Substitutions in an antibody Fv against a GFA family protein

The target is a GFA family protein from Pseudomonadota: MERTASCLCGDLRITVDGDPAQVNMCSCTECQRRSGSAFQLGTFFQESQIKAIEGESRIYTRTGGSGNAIDLHFCPTCGVSVYFRPAARPSIVGIHGGCFADPDFPAPNTAGWNKHKHDWVVIPDGTEGFDENPQ

The starting Fv, numbered sequentially along each chain: VH: EVQLVQSGAEVKKPGESLKISCKGSGYDFTKRYIGWVRQMPGKGLEWMGIIWPRDSYTRYSPSFQGQVTISADKSISTAYLQWSSLKASDTAMYYCARRSKDSLTQALAIWGQGTMVTVSS VL: DIQMTQSPSTLSASVGDRVTITCRASQSISSYLAWYQQRPGKAPKLLIYKASTLESGVPSRFSGSGSGTEFTLTISSLQPDDFATYYCQHGNSSSYWITFGQGTKVEIK

The predicted pose of the binder on its target:
């Protein structure tokens, strides 16, 4: 099963095959800021699942609190961030779940940084919650 | 038909300035990076840097940072490589190139024909 | 930084020979490898991308294989137009970096 995530204007697209290994609701303040949302829906795939990347991205590199770099790939035309690559896990690609725009996309199995979660955000049944990063 | 057409060969003396060009056609020039590649005589291919023509966002390979200027004029679909003061060691073939539609491997599917730059006394 | 090392640097072959060129990456690059042919005085021409996918218009005598750190380009039956220099190339989608191997020259025996 192929899944395609896209920026708003359609210029930047990433196509993967199969299911994500992890779907995480991250409520840390960095994820809130970079998503512009109450949480970031991070979807994580193996590098080998990537079938195509179409269009060009611009990269914003951020070093997190752990000292590990994360490369955020965004559309140079419309500014939407579509996927990201954590330097510490080079076999993994992260895709912002909203960029699939698919209401049937798999639900989160983890919810990280719940200590910064907005009170009105409800963690779905079956989702394992954590005060900080999921284990 | 997607094409990159480069300016003609140049013979220069050390200390002179030079600007060579790469004109793209057959696609939206503002929506693809243009990259530059150097090939010194008898040597391999070296990536120099890229430009996003829409806003002139430019990134250089570390060994070329400060050595050349990459620029573009999107109104005429043209990218440029420029030296303010040429050295004999700048003698090389210079190619512009564009990535394929599938950017996963960053393969360079479209190449200009090359511009030979010769710098000698 | 990822280093790309080709072997051999030069090989001599005759028309009809099977030719194999290898490219080794200093760390795993999955299948993110391309192969180019450069005839004397000409621009490089893309042959193969994603390690094994033929670029449109490339003759089927060219094939690529490998993943991780070790890759090969094979010419099943060498033709006169195949006497050229061949380059491997890695481009990581997580950066703007493009890295070429040092090249393999295929010469007439």
């Amino acid at each position: 099963m192929e899944r395609t995530a896209s920026c708003l204007c359609g210029d930047l697209r990433i196509t993967v095959d199969g299911d994500p290994a992890q779907v995480n609701m991250c409520s840390c303040t960095e994820c809130q800021r970079r998503s512009g949302s109450a949480f970031q829906l991070g979807t994580f795939f193996q590098e080998s699942q990537i079938k195509a990347i179409e269009g060009e991205s611009r990269i914003y590199t951020r070093t997190g609190g752990s000292g590990n770099a994360i490369d955020l790939h965004f559309c140079p035309t419309c500014g939407v961030s579509v996927y990201f690559r954590p330097a510490a896990r080079p076999s993994i690609v992260g895709i912002h779940g909203g960029c699939f725009a698919d209401p049937d996309f798999p639900a989160p199995n983890t919810a990280g940084w719940n200590k910064h979660k907005h009170d009105w955000v409800v963690i779905p049944d079956g989702t394992e919650g954590f005060d900080e990063n999921p284990q | 038909e997607v094409q990159l057409v480069q300016s003609g060969a140049e013979v220069k003396k050390p200390g002179e300035s030079l600007k060579i060009s790469c004109k793209g056609s057959g696609y939206d020039f503002t929506k693809r990076y243009i990259g530059w590649v150097r090939q010194m005589p008898g040597k391999g291919l070296e990536w120099m840097g890229i430009i996003w023509p829409r806003d002139s966002y430019t990134r250089y390979s570390p060994s070329f940072q400060g050595q050349v200027t990459i620029s573009a004029d999107k109104s005429i679909s043209t990218a440029y490589l420029q030296w303010s003061s040429l050295k004999a060691s700048d003698t090389a073939m210079y190619y512009c190139a564009r990535r394929s539609k599938d950017s996963l491997t960053q393969a360079l599917a479209i190449w200009g024909q090359g511009t030979m730059v010769t710098v000698s006394s | 930084d990822i280093q790309m090392t080709q072997s051999p640097s030069t090989l001599s072959a005759s028309v009809g020979d099977r030719v194999t060129i290898t490219c080794r990456a200093s760390q795993s690059i999955s299948s993110y490898l391309a192969w180019y042919q450069q005839r004397p005085g000409k621009a490089p021409k893309l042959l193969i991308y994603k390690a094994s996918t033929l670029e449109s218009g490339v003759p089927s005598r060219f094939s690529g294989s490998g993943s991780g750190t070790e890759f090969t380009l094979t010419i099943s039956s060498l033709q006169p137009d195949d006497f050229a220099t061949y380059y491997c190339q890695h481009g990581n989608s997580s950066s703007y970096w493009i890295t070429f191997g040092q090249g393999t020259k295929v010469e007439i025996k």

All structures and outcomes here are computed predictions, with no experiment behind them.

The first variant makes heavy-chain D102N and S103T. Asp102 grazes target Lys51, Ala52 and Ile53, while Ser103 hydrogen-bonds to the target backbone at Ile53 and Gly55. The predicted classification is affinity-enhancing, and this variant becomes the parent. Thr103 keeps those bonds, and Asn102 rests against target Ala52 and bonds to the Ile53 backbone. An amide can donate to a strand's carbonyl and threonine favors an extended backbone, so either could help.

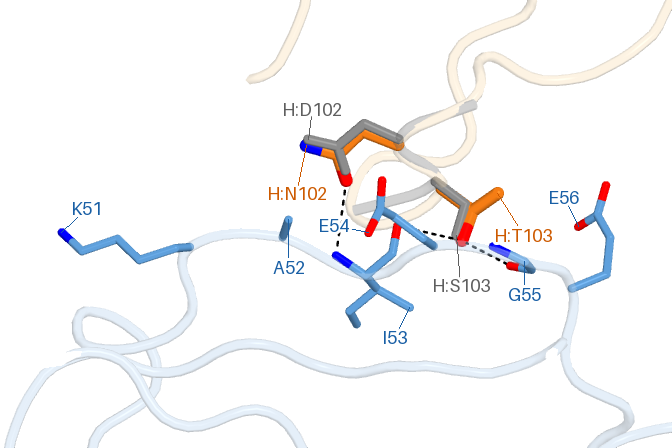
Heavy-chain D102N and S103T beside target Lys51 to Glu56, with old side chains gray, new ones orange and target residues blue. Here and below, any dashes link polar atoms that lie close in one sampled model; a bond that most other predictions lack is treated as absent in the text.

Next come heavy-chain Y33N and K101M. Tyr33 lies against target Glu56 and hydrogen-bonds to it and to the Ser57 backbone; Lys101 skims target Ile53 to Gly55. With these substitutions, binding would probably be severely compromised. No reliable pose emerges, but asparagine may be too short to replace the ring, and methionine removes a positive charge near target Glu54.

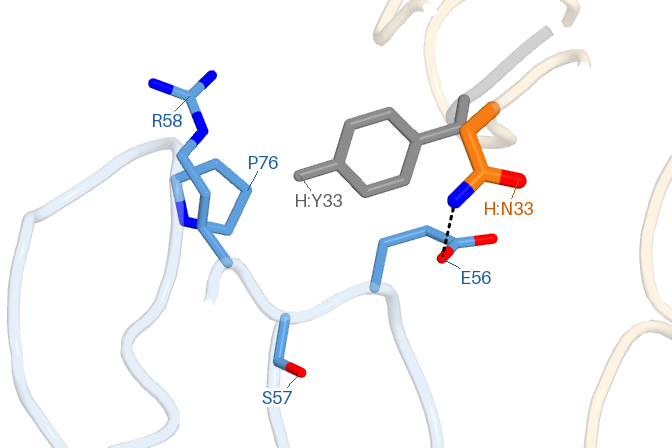
Heavy-chain Y33N with target Glu56, Ser57, Arg58 and Pro76.

Heavy-chain K101R and T103S are combined with light-chain T53N. Lys101 sits loosely by target Glu54, Thr103 bonds to the target backbone, and light-chain Thr53 has no lasting contact. Predicted affinity decreases relative to the parent. The contacts are unchanged and do not explain the drop.

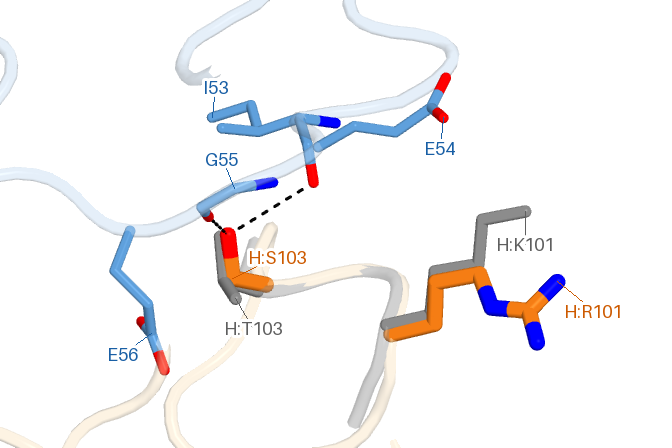
Heavy-chain K101R and T103S along target Ile53 to Glu56.

Heavy-chain W52R and R99N replace a ring lying on target Glu56 and Pro76 and an arginine salt-bridged to that glutamate. The variant is computed to be strongly affinity-reducing. Its placement is uncertain, though losing both aromatic packing and a charge pair around target Glu56 is a plausible cause.

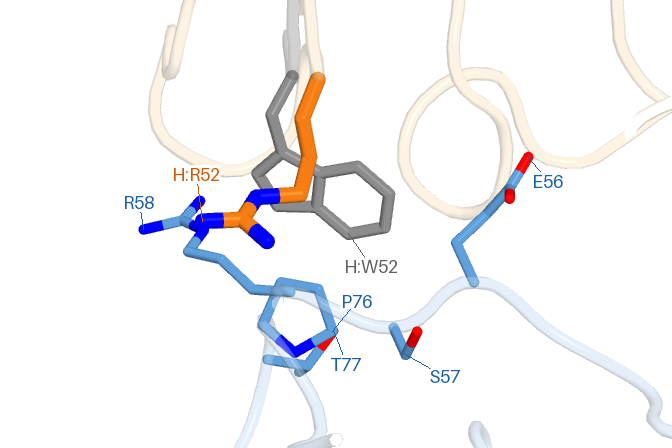
Heavy-chain W52R, overlaid on the parent's pose, near target Glu56, Arg58 and Pro76.

Heavy-chain T103F and L104W alter the threonine bonded to the target backbone and the leucine nestled against target Ile50 and Ile53. If both were made, binding would be expected to suffer greatly. Trp104 spreads over target Ile50 to Ile53, and Phe103 leans on Ile53, but the hydrogen bonds from heavy-chain positions 102 and 103 disappear. The added bulk probably pushes the loop out of register with the strand.

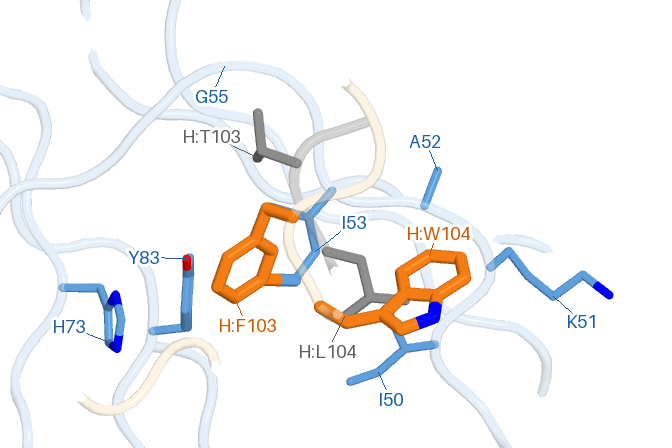
Heavy-chain T103F and L104W with target Ile50 to Ile53, His73 and Tyr83.

Heavy-chain W52F comes with light-chain S30L and S93Q. Trp52 covers target Glu56 and Pro76, Ser30 has no stable partner, and Ser93 only brushes target Ile59, His73 and Arg85. Modelled affinity increases over the parent, and all three are carried forward. Phe52 preserves the packing, Leu30 just reaches target Glu47 and Pro90, and Gln93 settles against target Arg85. The longer light-chain side chains may fill out the interface, although neither is tested alone.

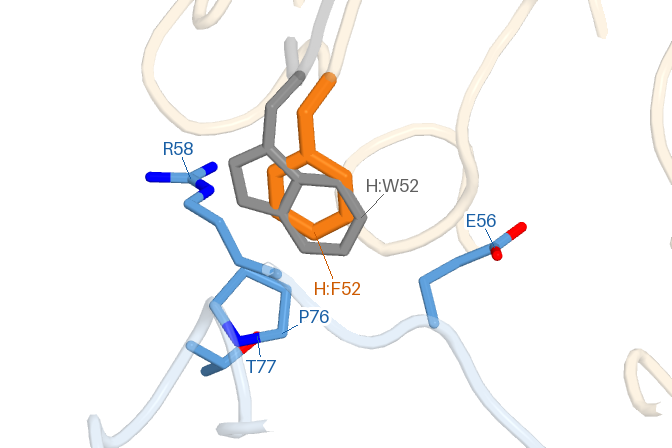
Heavy-chain W52F with target Glu56, Arg58, Pro76 and Thr77.

The next variant carries heavy-chain Y33G and F52Y with light-chain L30N. Both original rings contact target Glu56, while Leu30 lightly meets target Glu47 and Pro90. The prediction classes it as sharply affinity-reducing, with no dependable structure. Removing the Tyr33 side chain is a likely cause, consistent with the Y33N variant, but other substitutions accompany it both times.

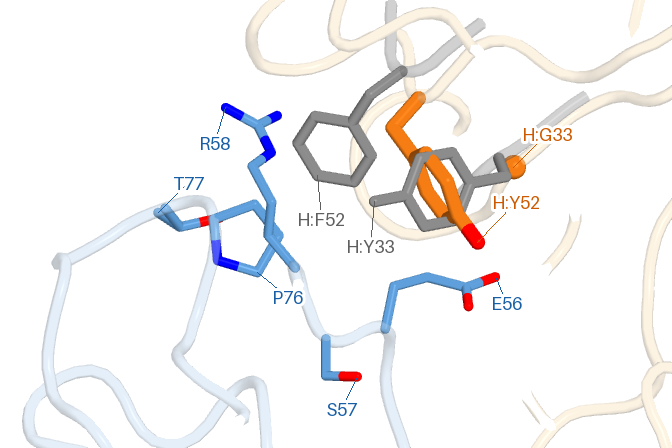
Heavy-chain Y33G and F52Y, superposed on the parent's pose, near target Glu56, Ser57 and Pro76.

Heavy-chain F52W and N102D restore two starting residues. Phe52 contacts target Glu56 and Pro76, and Asn102 engages target Ala52 and Ile53. Predicted binding would be about the same, so the parent stays. Trp52 and Asp102 make the same contacts as the residues they replace, with small shifts elsewhere. Unless opposing effects cancel, the earlier gains may owe more to heavy-chain Thr103 and the light-chain substitutions.

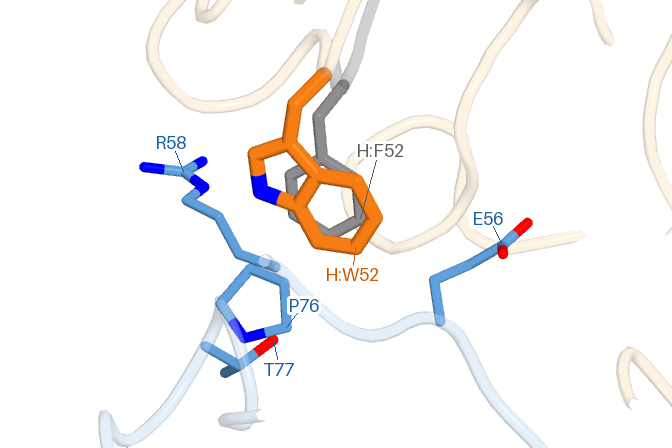
Heavy-chain F52W beside target Glu56, Arg58, Pro76 and Thr77.

Heavy-chain F52K and light-chain Q93L replace the ring on target Glu56 and Pro76 and the glutamine against target Arg85. Computed affinity falls far below the parent's, and the binding geometry is unresolved. As in the W52R variant, a positive charge may be a poor replacement for a ring, even beside a glutamate. Leucine also offers the target arginine no polar partner.

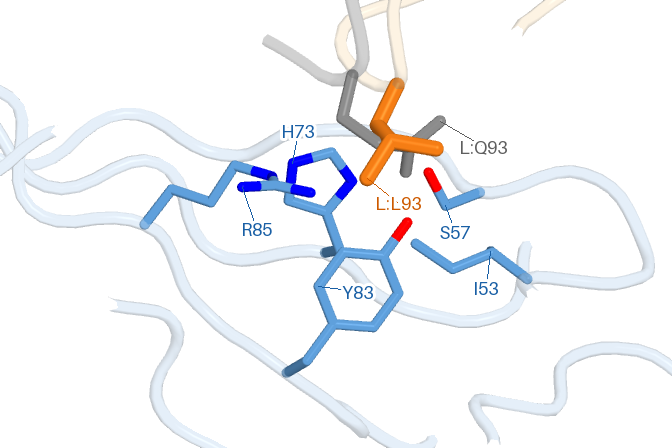
Light-chain Q93L with target His73, Tyr83 and Arg85.

Heavy-chain R99K and Q106N are joined by light-chain W97E. Arg99 pairs with target Glu56, whereas Gln106 and Trp97 have no persistent target contact. The modelled classification is affinity-enhancing, making this the new parent. Lys99 keeps the salt bridge, and the other two remain out of contact. Light-chain Tyr32 gains a hydrogen bond to target Arg85, and light-chain Lys50 gains one to the target Ile50 backbone. This suggests an indirect adjustment of the loops that cannot be assigned to one substitution.

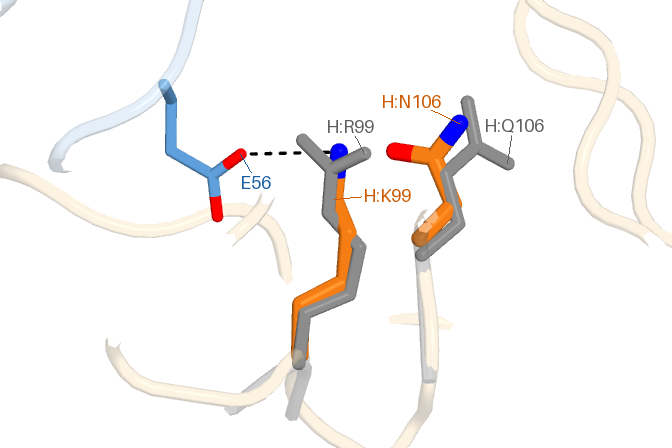
Heavy-chain R99K and Q106N with target Glu56.

Heavy-chain F52W and D55E accompany light-chain Y96F. Phe52 rests on target Glu56 and Pro76, and Asp55 pairs with target Arg58. Tyr96 lies along target Arg58 and Ile59, bonding to the latter's backbone. With this set, binding would probably be badly weakened. No trustworthy pose is found. Since tryptophan is tolerated earlier, suspicion falls on the longer acid or the missing hydroxyl.

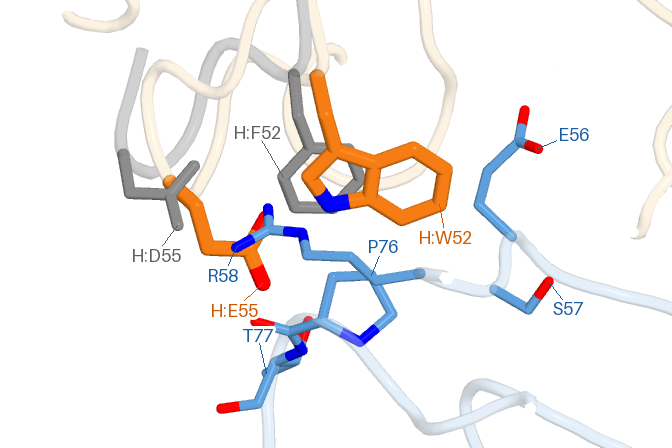
Heavy-chain F52W and D55E, placed on the parent's pose, near target Glu56, Arg58 and Pro76.

Another variant makes heavy-chain R32E, K99R and L104F. Arg32 and Lys99 both form salt bridges with target Glu56, and Leu104 meets target Ile50 and Ile53. Expected affinity drops steeply relative to the parent, and the complex cannot be modelled with confidence. Arg99 is present in earlier parents, so repulsion between heavy-chain Glu32 and target Glu56, or crowding by heavy-chain Phe104, is the likelier cause.

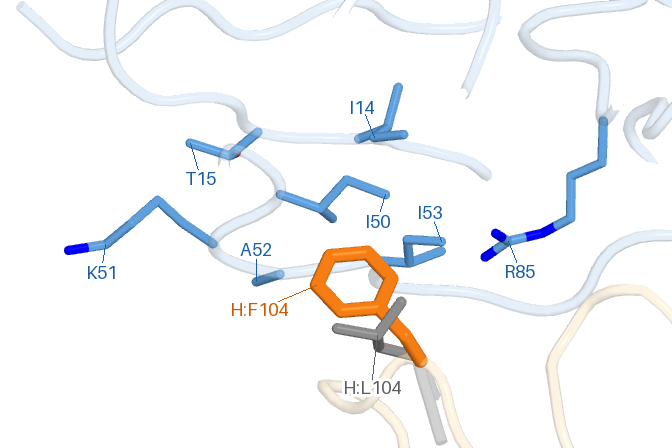
Heavy-chain L104F, overlaid on the parent's pose, among target Ile14, Ile50, Ile53 and Arg85.

Light-chain Y32W and Y96F change the tyrosines that hydrogen-bond, respectively, to target Glu47 and Arg85 and to the target Ile59 backbone. The pair is predicted to be affinity-reducing. Trp32 holds target Glu47 but loses Arg85, Phe96 makes only glancing contact, and light-chain Lys50 loses its backbone bond. The hydroxyls appear to help seat these rings.

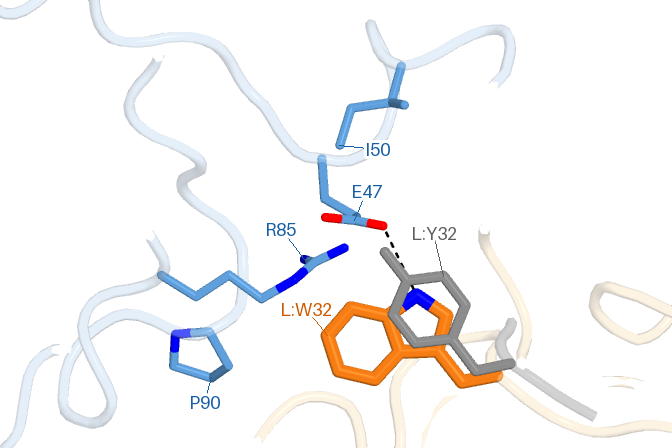
Light-chain Y32W with target Glu47, Ile50, Arg85 and Pro90.

Light-chain L30S and Y96D replace a leucine now resting on target Glu47 and the tyrosine on target Arg58 and Ile59. Were these made, modelled binding would be heavily compromised. Ser30 scarcely reaches its partner, Asp96 disengages, and light-chain Gln93 and Ser94 lose hydrogen bonds to target Arg85 and Asp71. The tyrosine probably helps anchor that loop.

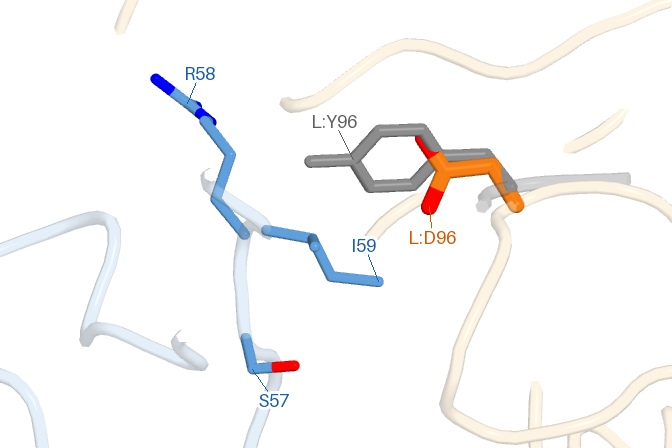
Light-chain Y96D beside target Ser57, Arg58 and Ile59.

The best design carries heavy-chain W52F, R99K, D102N, S103T and Q106N with light-chain S30L, S93Q and W97E, and is predicted to bind far better than the start: VH: EVQLVQSGAEVKKPGESLKISCKGSGYDFTKRYIGWVRQMPGKGLEWMGIIFPRDSYTRYSPSFQGQVTISADKSISTAYLQWSSLKASDTAMYYCARKSKNTLTNALAIWGQGTMVTVSS VL: DIQMTQSPSTLSASVGDRVTITCRASQSILSYLAWYQQRPGKAPKLLIYKASTLESGVPSRFSGSGSGTEFTLTISSLQPDDFATYYCQHGNQSSYEITFGQGTKVEIK

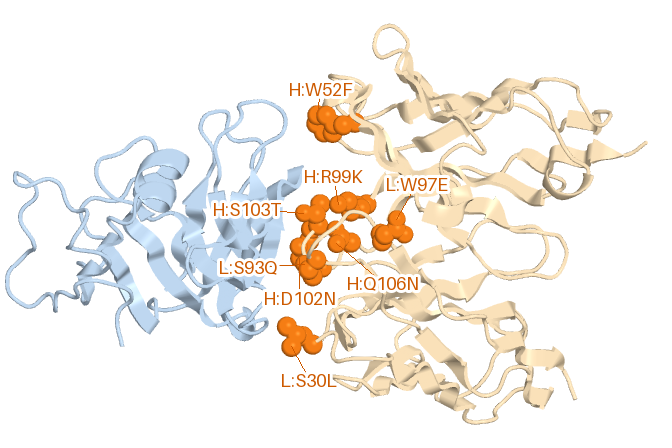
The final complex, with the target pale blue, the binder pale orange and side chains that differ from the start as orange spheres.

The predictions favor surrounding target Glu56 with positive side chains at heavy-chain 32 and 99, tyrosine at 33, and phenylalanine or tryptophan at 52. Nearby, heavy-chain Asp55 pairs with target Arg58. Along target Ile50 to Gly55, they favor modestly sized heavy-chain residues that preserve hydrogen bonds to the backbone: asparagine or aspartate at 102, threonine at 103 and leucine at 104.

On the light chain, the favored set is Tyr32 for target Glu47 and Arg85 and Tyr96 for target Arg58 and Ile59, supported by light-chain Leu30 and Gln93. Because every variant combines substitutions, these individual preferences are inferences. Overall, the predictions argue against removing interface rings or tyrosine hydroxyls, neutralizing or reversing the charges beside target Glu56, and putting large aromatics at heavy-chain 103 and 104.